Point mutations in a minibinder against Cmr5

The target was the bacterial CRISPR type III-B/RAMP module-associated protein Cmr5.

Target sequence: MHNLDRLAAQYAQAIVQSGDQQIETTVTKALGVLQEHGVYACFLYLLAKEKDNGKKVVVPAMLDLLDKLDFGWSKPHNDQPATILQHISDTVTADLERLLLAKEILEQMLIYARYGAKAQSKE

Starting binder sequence: MSLAERLAVANAVAQEMIQKYGESALEELAAYVLDVAGEGYREEADELERRGLPGDEEEARSSYRKSRTTFRLAREVRQ

Modelled complex:
């Protein structure tokens, strides 16, 4: 197993560096949805509401991190919302043990991203 | 009460709506999923209040708060 905590921090840094001025808000809302409603709902929220911060910054980072879990999930064939949601349904949500691990590591990444965004905005 | 079955149903609905209406369906789908979750928290809180075991009152208050927060987010998604 790779050092998943280090990877979560690295992708969190990429989120902060790539996002716009609203990235802290996007990450904070995504974290809330993830914590309270789960992985599928979090992806759906980001694809539906958060514009380029969701679709082009946070969602790709989440998919990259999930790929690093080495469960053989790969990544979706393209970046279309339906393809992404079907992929998540087929992989992450099909196995409870793997779903719980995915939720935990995505949560850690978003927590790191929230702190990083806060630190950057205070400059 | 299988979580996997619920998620499979939710995804089937999502795929059908996106196929019929395109990506414009995403906001209403997200809001719908959140509304269903909010209703679930409310029902859970109501059951905890009816049960009344030690600790249930505090857990019910937590579930009511989650319900209200969830409904608020669903409204924000629709705006």
């Amino acid at each position: 197993m790779h050092n998943l905590d280090r990877l979560a921090a690295q992708y969190a840094q990429a989120i902060v560096q790539s996002g716009d001025q609203q990235i802290e808000t996007t990450v904070t809302k995504a974290l809330g949805v993830l914590q309270e409603h789960g992985v599928y709902a979090c992806f759906l929220y980001l694809l539906a509401k958060e514009k380029d911060n969701g679709k082009k910054v946070v969602v790709p980072a989440m998919l990259d991190l999930l790929d690093k879990l080495d469960f053989g999930w790969s990544k979706p064939h393209n970046d279309q919302p339906a393809t992404i949601l079907q992929h998540i349904s087929d992989t992450v949500t099909a196995d409870l043990e793997r779903l719980l691990l995915a939720k935990e590591i995505l949560e850690q990444m978003l927590i790191y991203a929230r702190y990083g965004a806060k630190a950057q905005s205070k400059e | 009460m299988s979580l996997a079955e619920r998620l499979a149903v939710a995804n089937a609905v999502a795929q059908e709506m996106i196929q019929k209406y395109g990506e414009s369906a995403l906001e209403e789908l997200a809001a719908y999923v959140l509304d269903v979750a909010g209703e679930g928290y409310r029902e859970e809180a109501d059951e905890l209040e009816r049960r009344g075991l030690p600790g249930d009152e505090e857990e019910a208050r937590s579930s009511y708060r989650k319900s209200r927060t969830t409904f608020r987010l669903a409204r924000e998604v629709r705006q």

All structures and effects on binding came from computed models of the complex, not from measurements.

1. For the A37G variant, predicted affinity for the target rose sharply relative to the starting binder. In binder helix 2, A37 had rested against target H37, which the glycine only grazed. Binder E23 gained a salt bridge to target K55, while binder K66 lost one to target E36. Glycine usually costs a helix some stability, so the gain suggested that even a methyl group crowded the histidine. This variant became the working design.

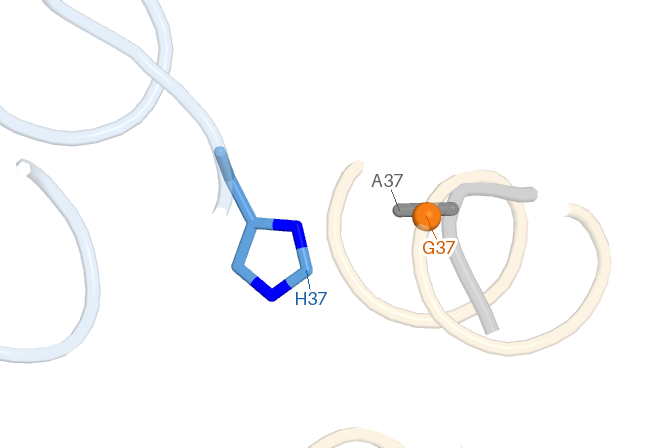
A37G beside target H37, with the old side chain in gray, the new residue in orange and the target in blue. Dashes in these pictures mark polar contacts in a single prediction; the text follows the consensus of the predictions, so the two can differ.

2. As I read the predictions, S24E was a non-event for binding. Neither serine nor glutamate at this helix 2 position made a lasting contact with the target, so the added charge apparently had no partner. A backbone hydrogen bond appeared between binder E76 and target K49 without evident benefit, and the working design kept S24.

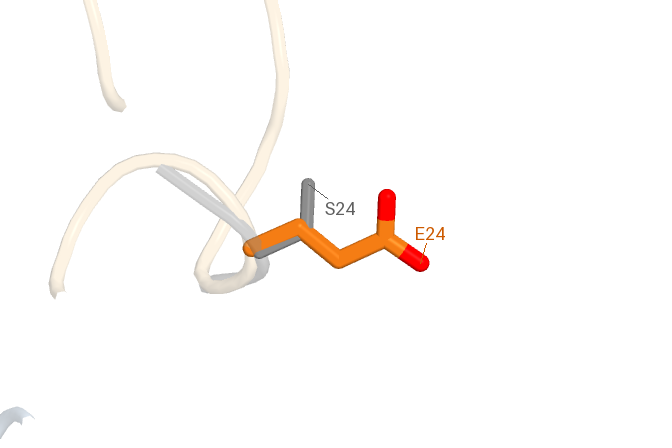
S24E, with no target residue near enough to be drawn.

3. V77Q was expected to weaken binding greatly. V77, in binder helix 3, had leaned on target Y45, and glutamine touched both Y45 and K49. Binder E27 also reached target K49, but binder E76 lost its salt bridge to target K29, and binder Y41 and K66 lost contact with target H37 and E36, respectively. The longer, polar side chain may have unsettled the way the helices sat on the target. The valine stayed.

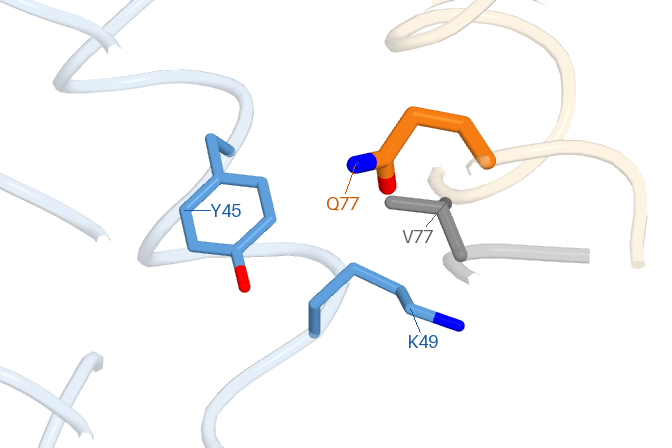
V77Q with target Y45 and K49.

4. One would have expected the Q79D variant to bind about as tightly as the working design. Q79, in the loop at the binder's C-terminus, had no consistent partner, and aspartate only brushed target K49. The backbone hydrogen bond between binder E76 and that lysine appeared again. A charge on a loose chain end was probably too mobile to matter, and the mutation was not kept.

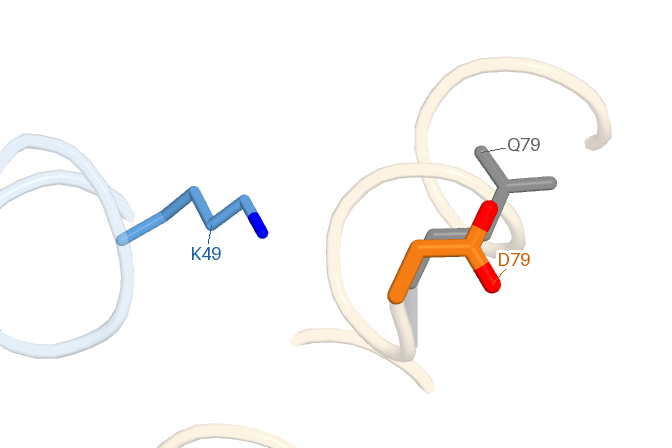
Q79D with target K49.

5. In short, the prediction for V77W was much worse. Tryptophan retained the valine's contact with target Y45, reached target V33 and made a backbone hydrogen bond to target K49, which binder E27 also touched. Farther away, target H37 lost its contact with binder Y41 and its hydrogen bond to binder T70, and target E36 parted from binder K66. Making room for the large ring seemed to cost more elsewhere than it added locally, so V77 remained.

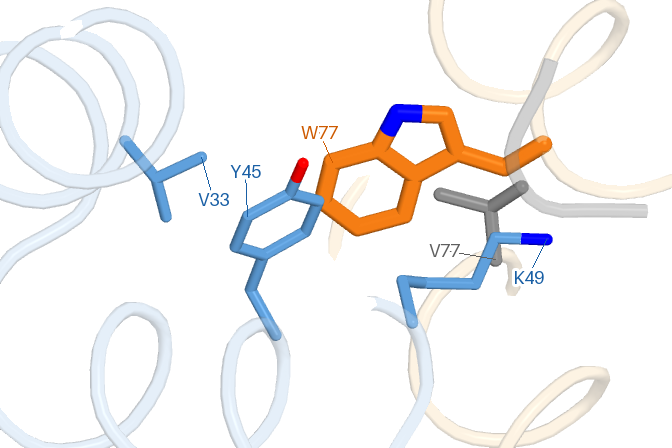
V77W with target V33, Y45 and K49.

6. For the A14K variant, predicted affinity fell steeply relative to the working design. A14, in binder helix 1, had made only glancing contact with target Y40. The lysine variant could not be placed on the target with any certainty, so its contacts were unknown. One possibility was that a long, charged side chain did not fit the space around the alanine. The mutation was dropped.

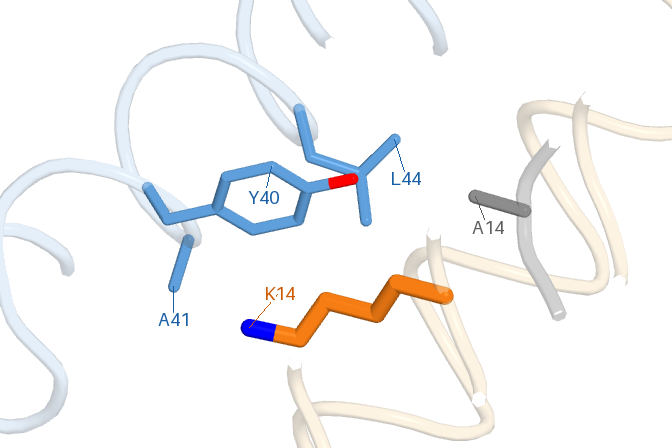
A14K with target Y40, A41 and L44.

7. The way I saw the models, V77Y was a heavy loss for binding. Tyrosine lay against target Y45 as valine had, and binder E27 picked up target K49. However, binder Y41 left target H37, and the salt bridge from binder E76 to target K29 broke. Together with glutamine and tryptophan, this suggested that position 77 needed a compact side chain. The working design was unchanged.

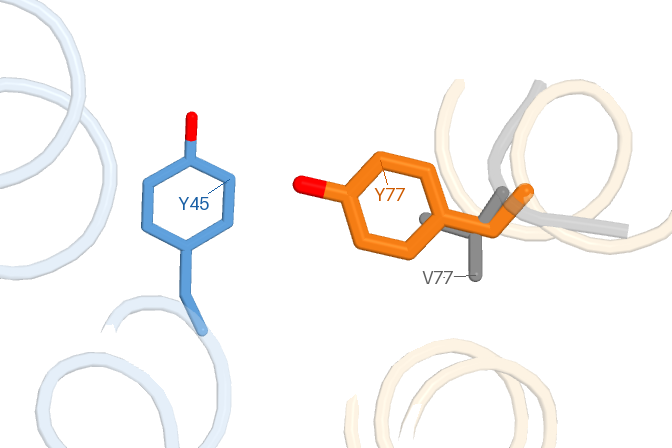
V77Y with target Y45, the old binder overlaid on the new pose.

8. T70L was expected to leave binding about as it was. T70, in binder helix 3, had both touched and hydrogen-bonded to target H37. Leucine gave up that bond but nestled against target E36 and H37. The histidine also gained a contact and a backbone hydrogen bond with binder V33, while losing touch with binder Y41. These changes plausibly cancelled out, and the leucine was not adopted.

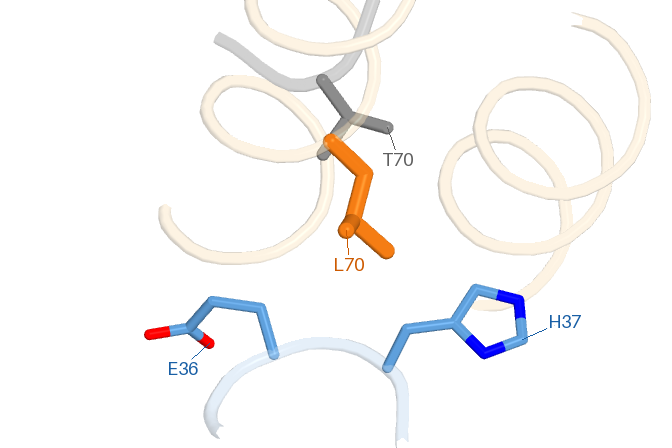
T70L with target E36 and H37.

9. One would have expected the T70S variant to bind more tightly than the working design. Serine preserved the hydrogen bond to target H37 without pressing against it as threonine had. Binder E76 gained a backbone hydrogen bond to target K49, and binder E23 lost its salt bridge to target K55. A hydroxyl with less bulk around it seemed to suit the histidine. T70S joined A37G in the working design.

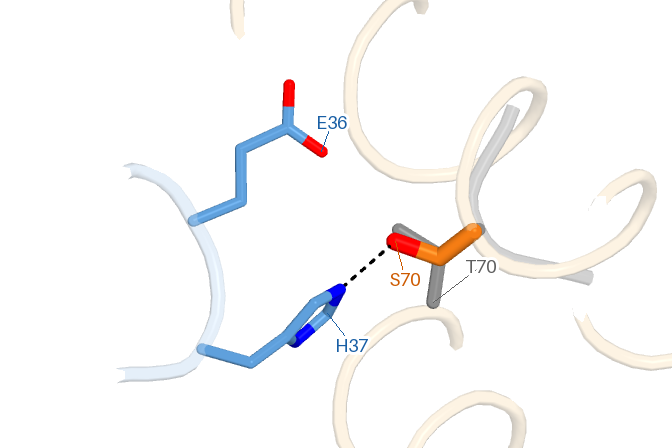
T70S with target E36 and H37.

10. In a word, the prediction for E23D was better. E23, in binder helix 2, had rested on target P81. Aspartate held that contact and added a hydrogen bond to the backbone of target A82. These target residues lay at the start of a helix, where free backbone amides often welcome a short carboxylate. That likely outweighed the contacts lost between binder V33 and target L44, and between binder L34 and target V33. E23D was carried forward.

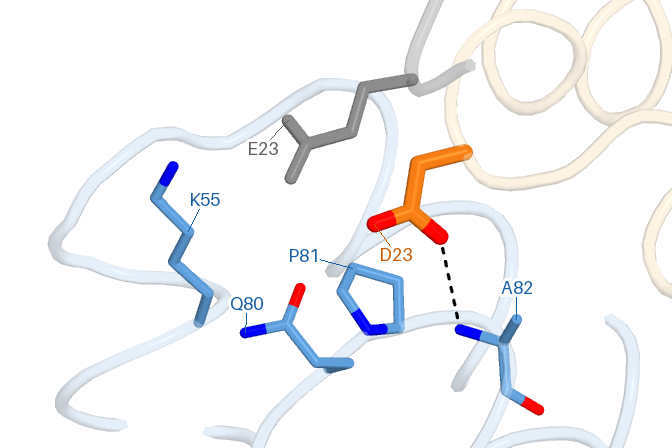
E23D with target K55, Q80, P81 and A82.

11. For the L26Y variant, computed affinity fell far below that of the working design. L26, in binder helix 2, had sat against target A48 and P81. Tyrosine kept both, touched target L47, and hydrogen-bonded to its backbone and to target K55. Meanwhile binder N11 lost contact with target Y40, and binder R72 came close to the likewise positive target K29. The larger ring may have shifted the binder unfavorably despite its new bonds. L26 was retained.

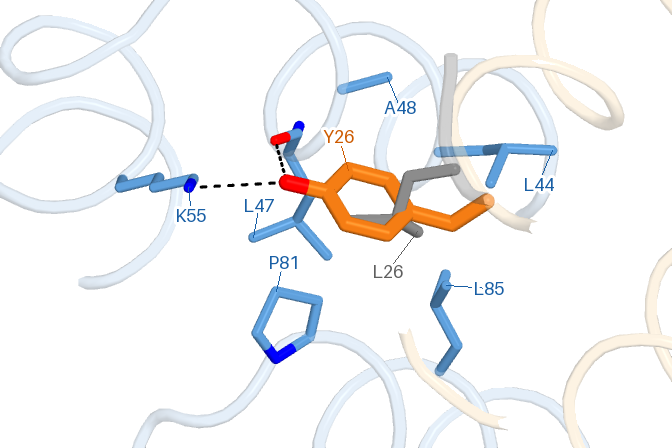
L26Y with target L44, L47, A48, K55, P81 and L85.

12. I read Y41K as a predicted loss for binding. Y41, in binder helix 2, had lain against target E36 and hydrogen-bonded to its backbone. Lysine kept the contact but traded that bond for a salt bridge, and binder K66 formed one with E36 too. Binder L34 lost touch with target H37. Charge pairing appeared to be a poor substitute for the tyrosine's ring and hydrogen bond, and the mutation was set aside.

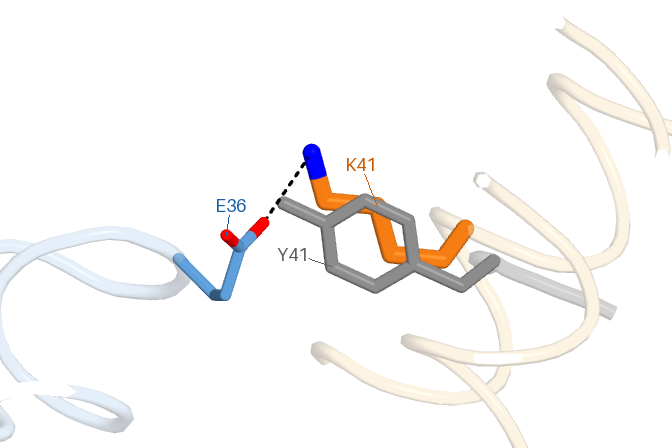
Y41K with target E36.

13. K66R was expected to weaken binding. At this helix 3 position, arginine touched target E36 just as lysine had and carried the same charge. The only other change was a regained contact between binder L34 and target V33. The contacts did not explain the decline, and the working design kept K66.

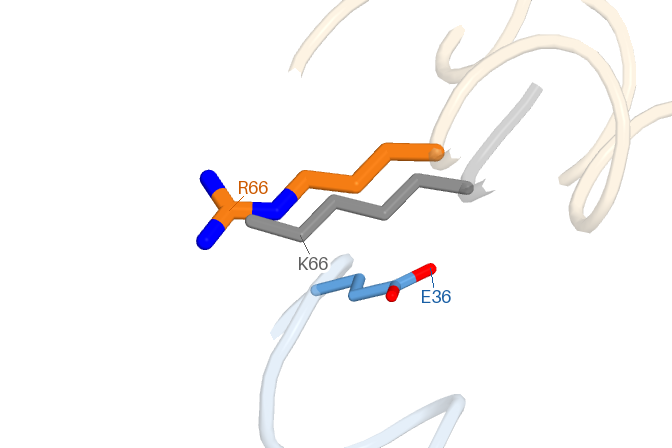
K66R with target E36.

14. One would have expected the E76D variant to bind more weakly than the working design. E76, in binder helix 3, had formed a salt bridge with target K29 and a backbone hydrogen bond with target K49. Aspartate kept only the latter, presumably because it was too short to reach K29. A renewed contact between binder L34 and target V33 did not compensate, so the glutamate stayed.

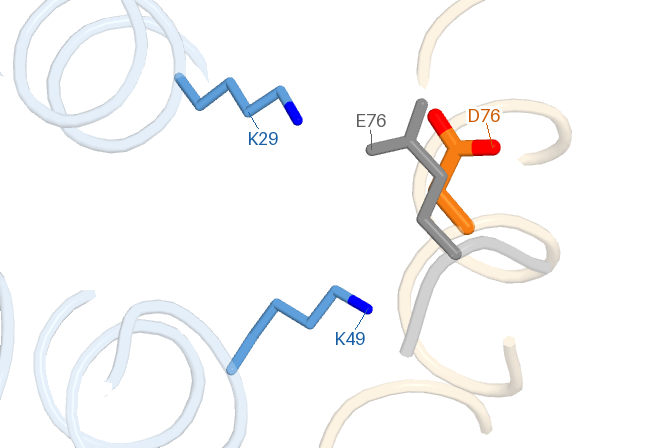
E76D with target K29 and K49.

15. Summed up briefly, Y41H was much worse in the models. Histidine still hydrogen-bonded to the backbone of target E36 but no longer lay against that residue as tyrosine had. The bond alone thus seemed insufficient, with the smaller ring perhaps covering too little of the target. The mutation was discarded.

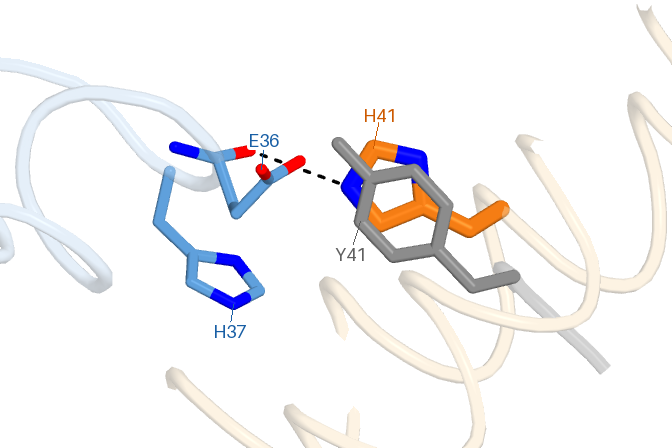
Y41H with target E36 and H37.

16. For the K66N variant, modelled affinity fell relative to the working design. Asparagine maintained the lysine's contact with target E36, and no other contact changed. Losing a positive charge near the glutamate may have contributed, but arginine had kept the charge and also fared worse, so charge alone could not account for the preference. K66 remained.

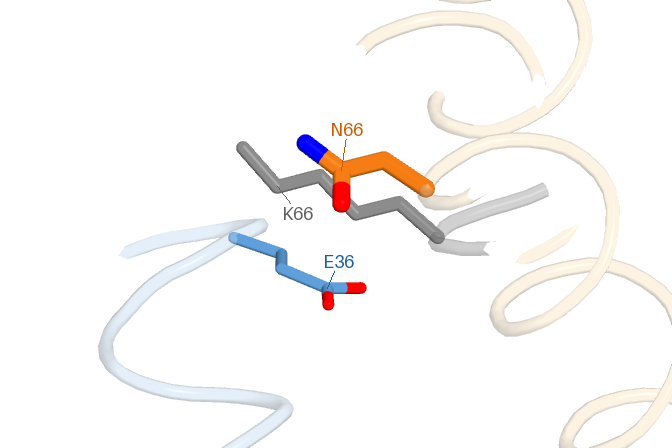
K66N with target E36.

17. As I saw it, Y41W was a loss for predicted binding. Tryptophan reproduced both the tyrosine's contact with target E36 and its hydrogen bond to that residue's backbone, and binder V33 regained target L44. These contacts gave no clear reason for the decline, although the bulkier ring may have fitted less comfortably. The tyrosine was kept.

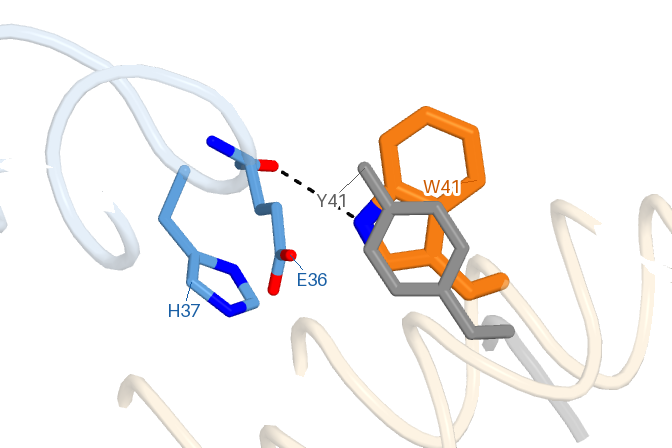
Y41W with target E36 and H37.

18. I18Y was expected to weaken binding. I18, in binder helix 1, had touched target A82, and tyrosine added a hydrogen bond to its backbone and a contact with target L85. Binder N11 gained hydrogen bonds to the backbones of target H37 and A41, and binder Q15 gained one to target S89. Yet binder N11 and D23 no longer rested on target Y40 and P81, respectively, suggesting that the ring had displaced its neighbors. I18 stayed.

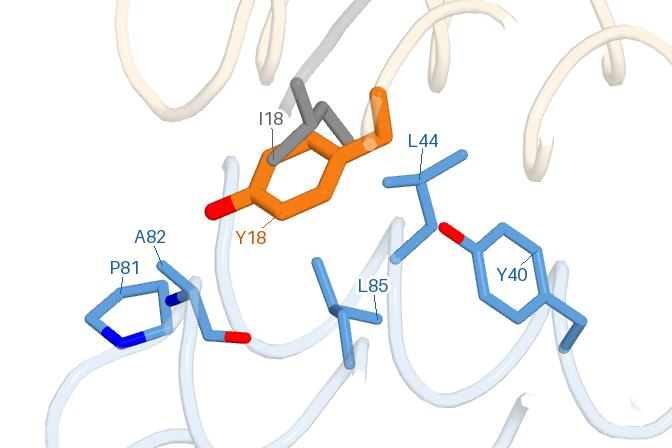
I18Y with target Y40, L44, P81, A82 and L85.

19. One would have expected the D23P variant to hold the target more weakly than the working design. Aspartate had touched target P81 and hydrogen-bonded to the backbone of target A82, whereas proline made no lasting contact. Proline's side chain cannot accept a hydrogen bond, so the result fitted the idea that a short acceptor suited this helix end. D23 was retained.

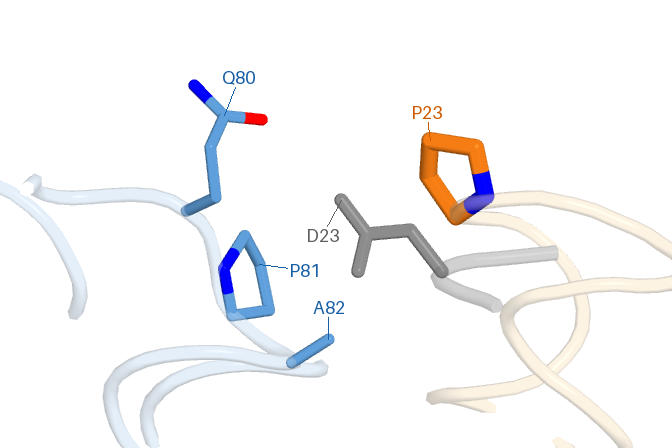
D23P with target Q80, P81 and A82.

The best design overall combined A37G, T70S and E23D. It was predicted to bind far better than the starting binder, and its interface was modelled with confidence.

Final binder sequence: MSLAERLAVANAVAQEMIQKYGDSALEELAAYVLDVGGEGYREEADELERRGLPGDEEEARSSYRKSRTSFRLAREVRQ

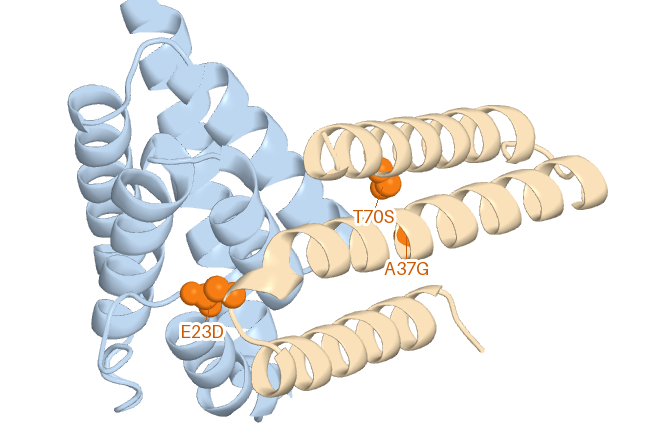
The whole final complex, with the target in pale blue, the binder in pale orange and the side chains that differ from the start as orange spheres.

Around target E36 and H37, the predictions favored small binder residues: glycine at 37, which gave the only large gain, and serine at 70, which hydrogen-bonded to both target residues in the final model. Against target E36 they preferred tyrosine at binder position 41, offering a ring and a hydrogen bond donor, and lysine at 66. At target P81 and A82 they favored a short carboxylate at binder position 23, supported by aliphatic side chains at 18 and 26. Near the end of binder helix 3, they favored a glutamate at 76, long enough to reach target K29, and a compact valine at 77 against target Y45 and K49.

Other binder positions contributed to the final interface but were not varied. Binder L7 and L34 met target H37, binder A30 met target L44, and binder L73 met target K29 and Y45. The binder's polar N11, Q15 and Q19 together covered target Y40, Q86 and S89.

The predictions were indifferent to acidic residues at binder positions 24 and 79. They disfavored lysine at 14, tyrosine at 18 or 26, proline at 23, a shorter acid at 76, larger side chains at 77, and every replacement tried at 41 and 66. Bulkier residues often added local contacts while costing others farther away, so the models favored a close fit over extra size.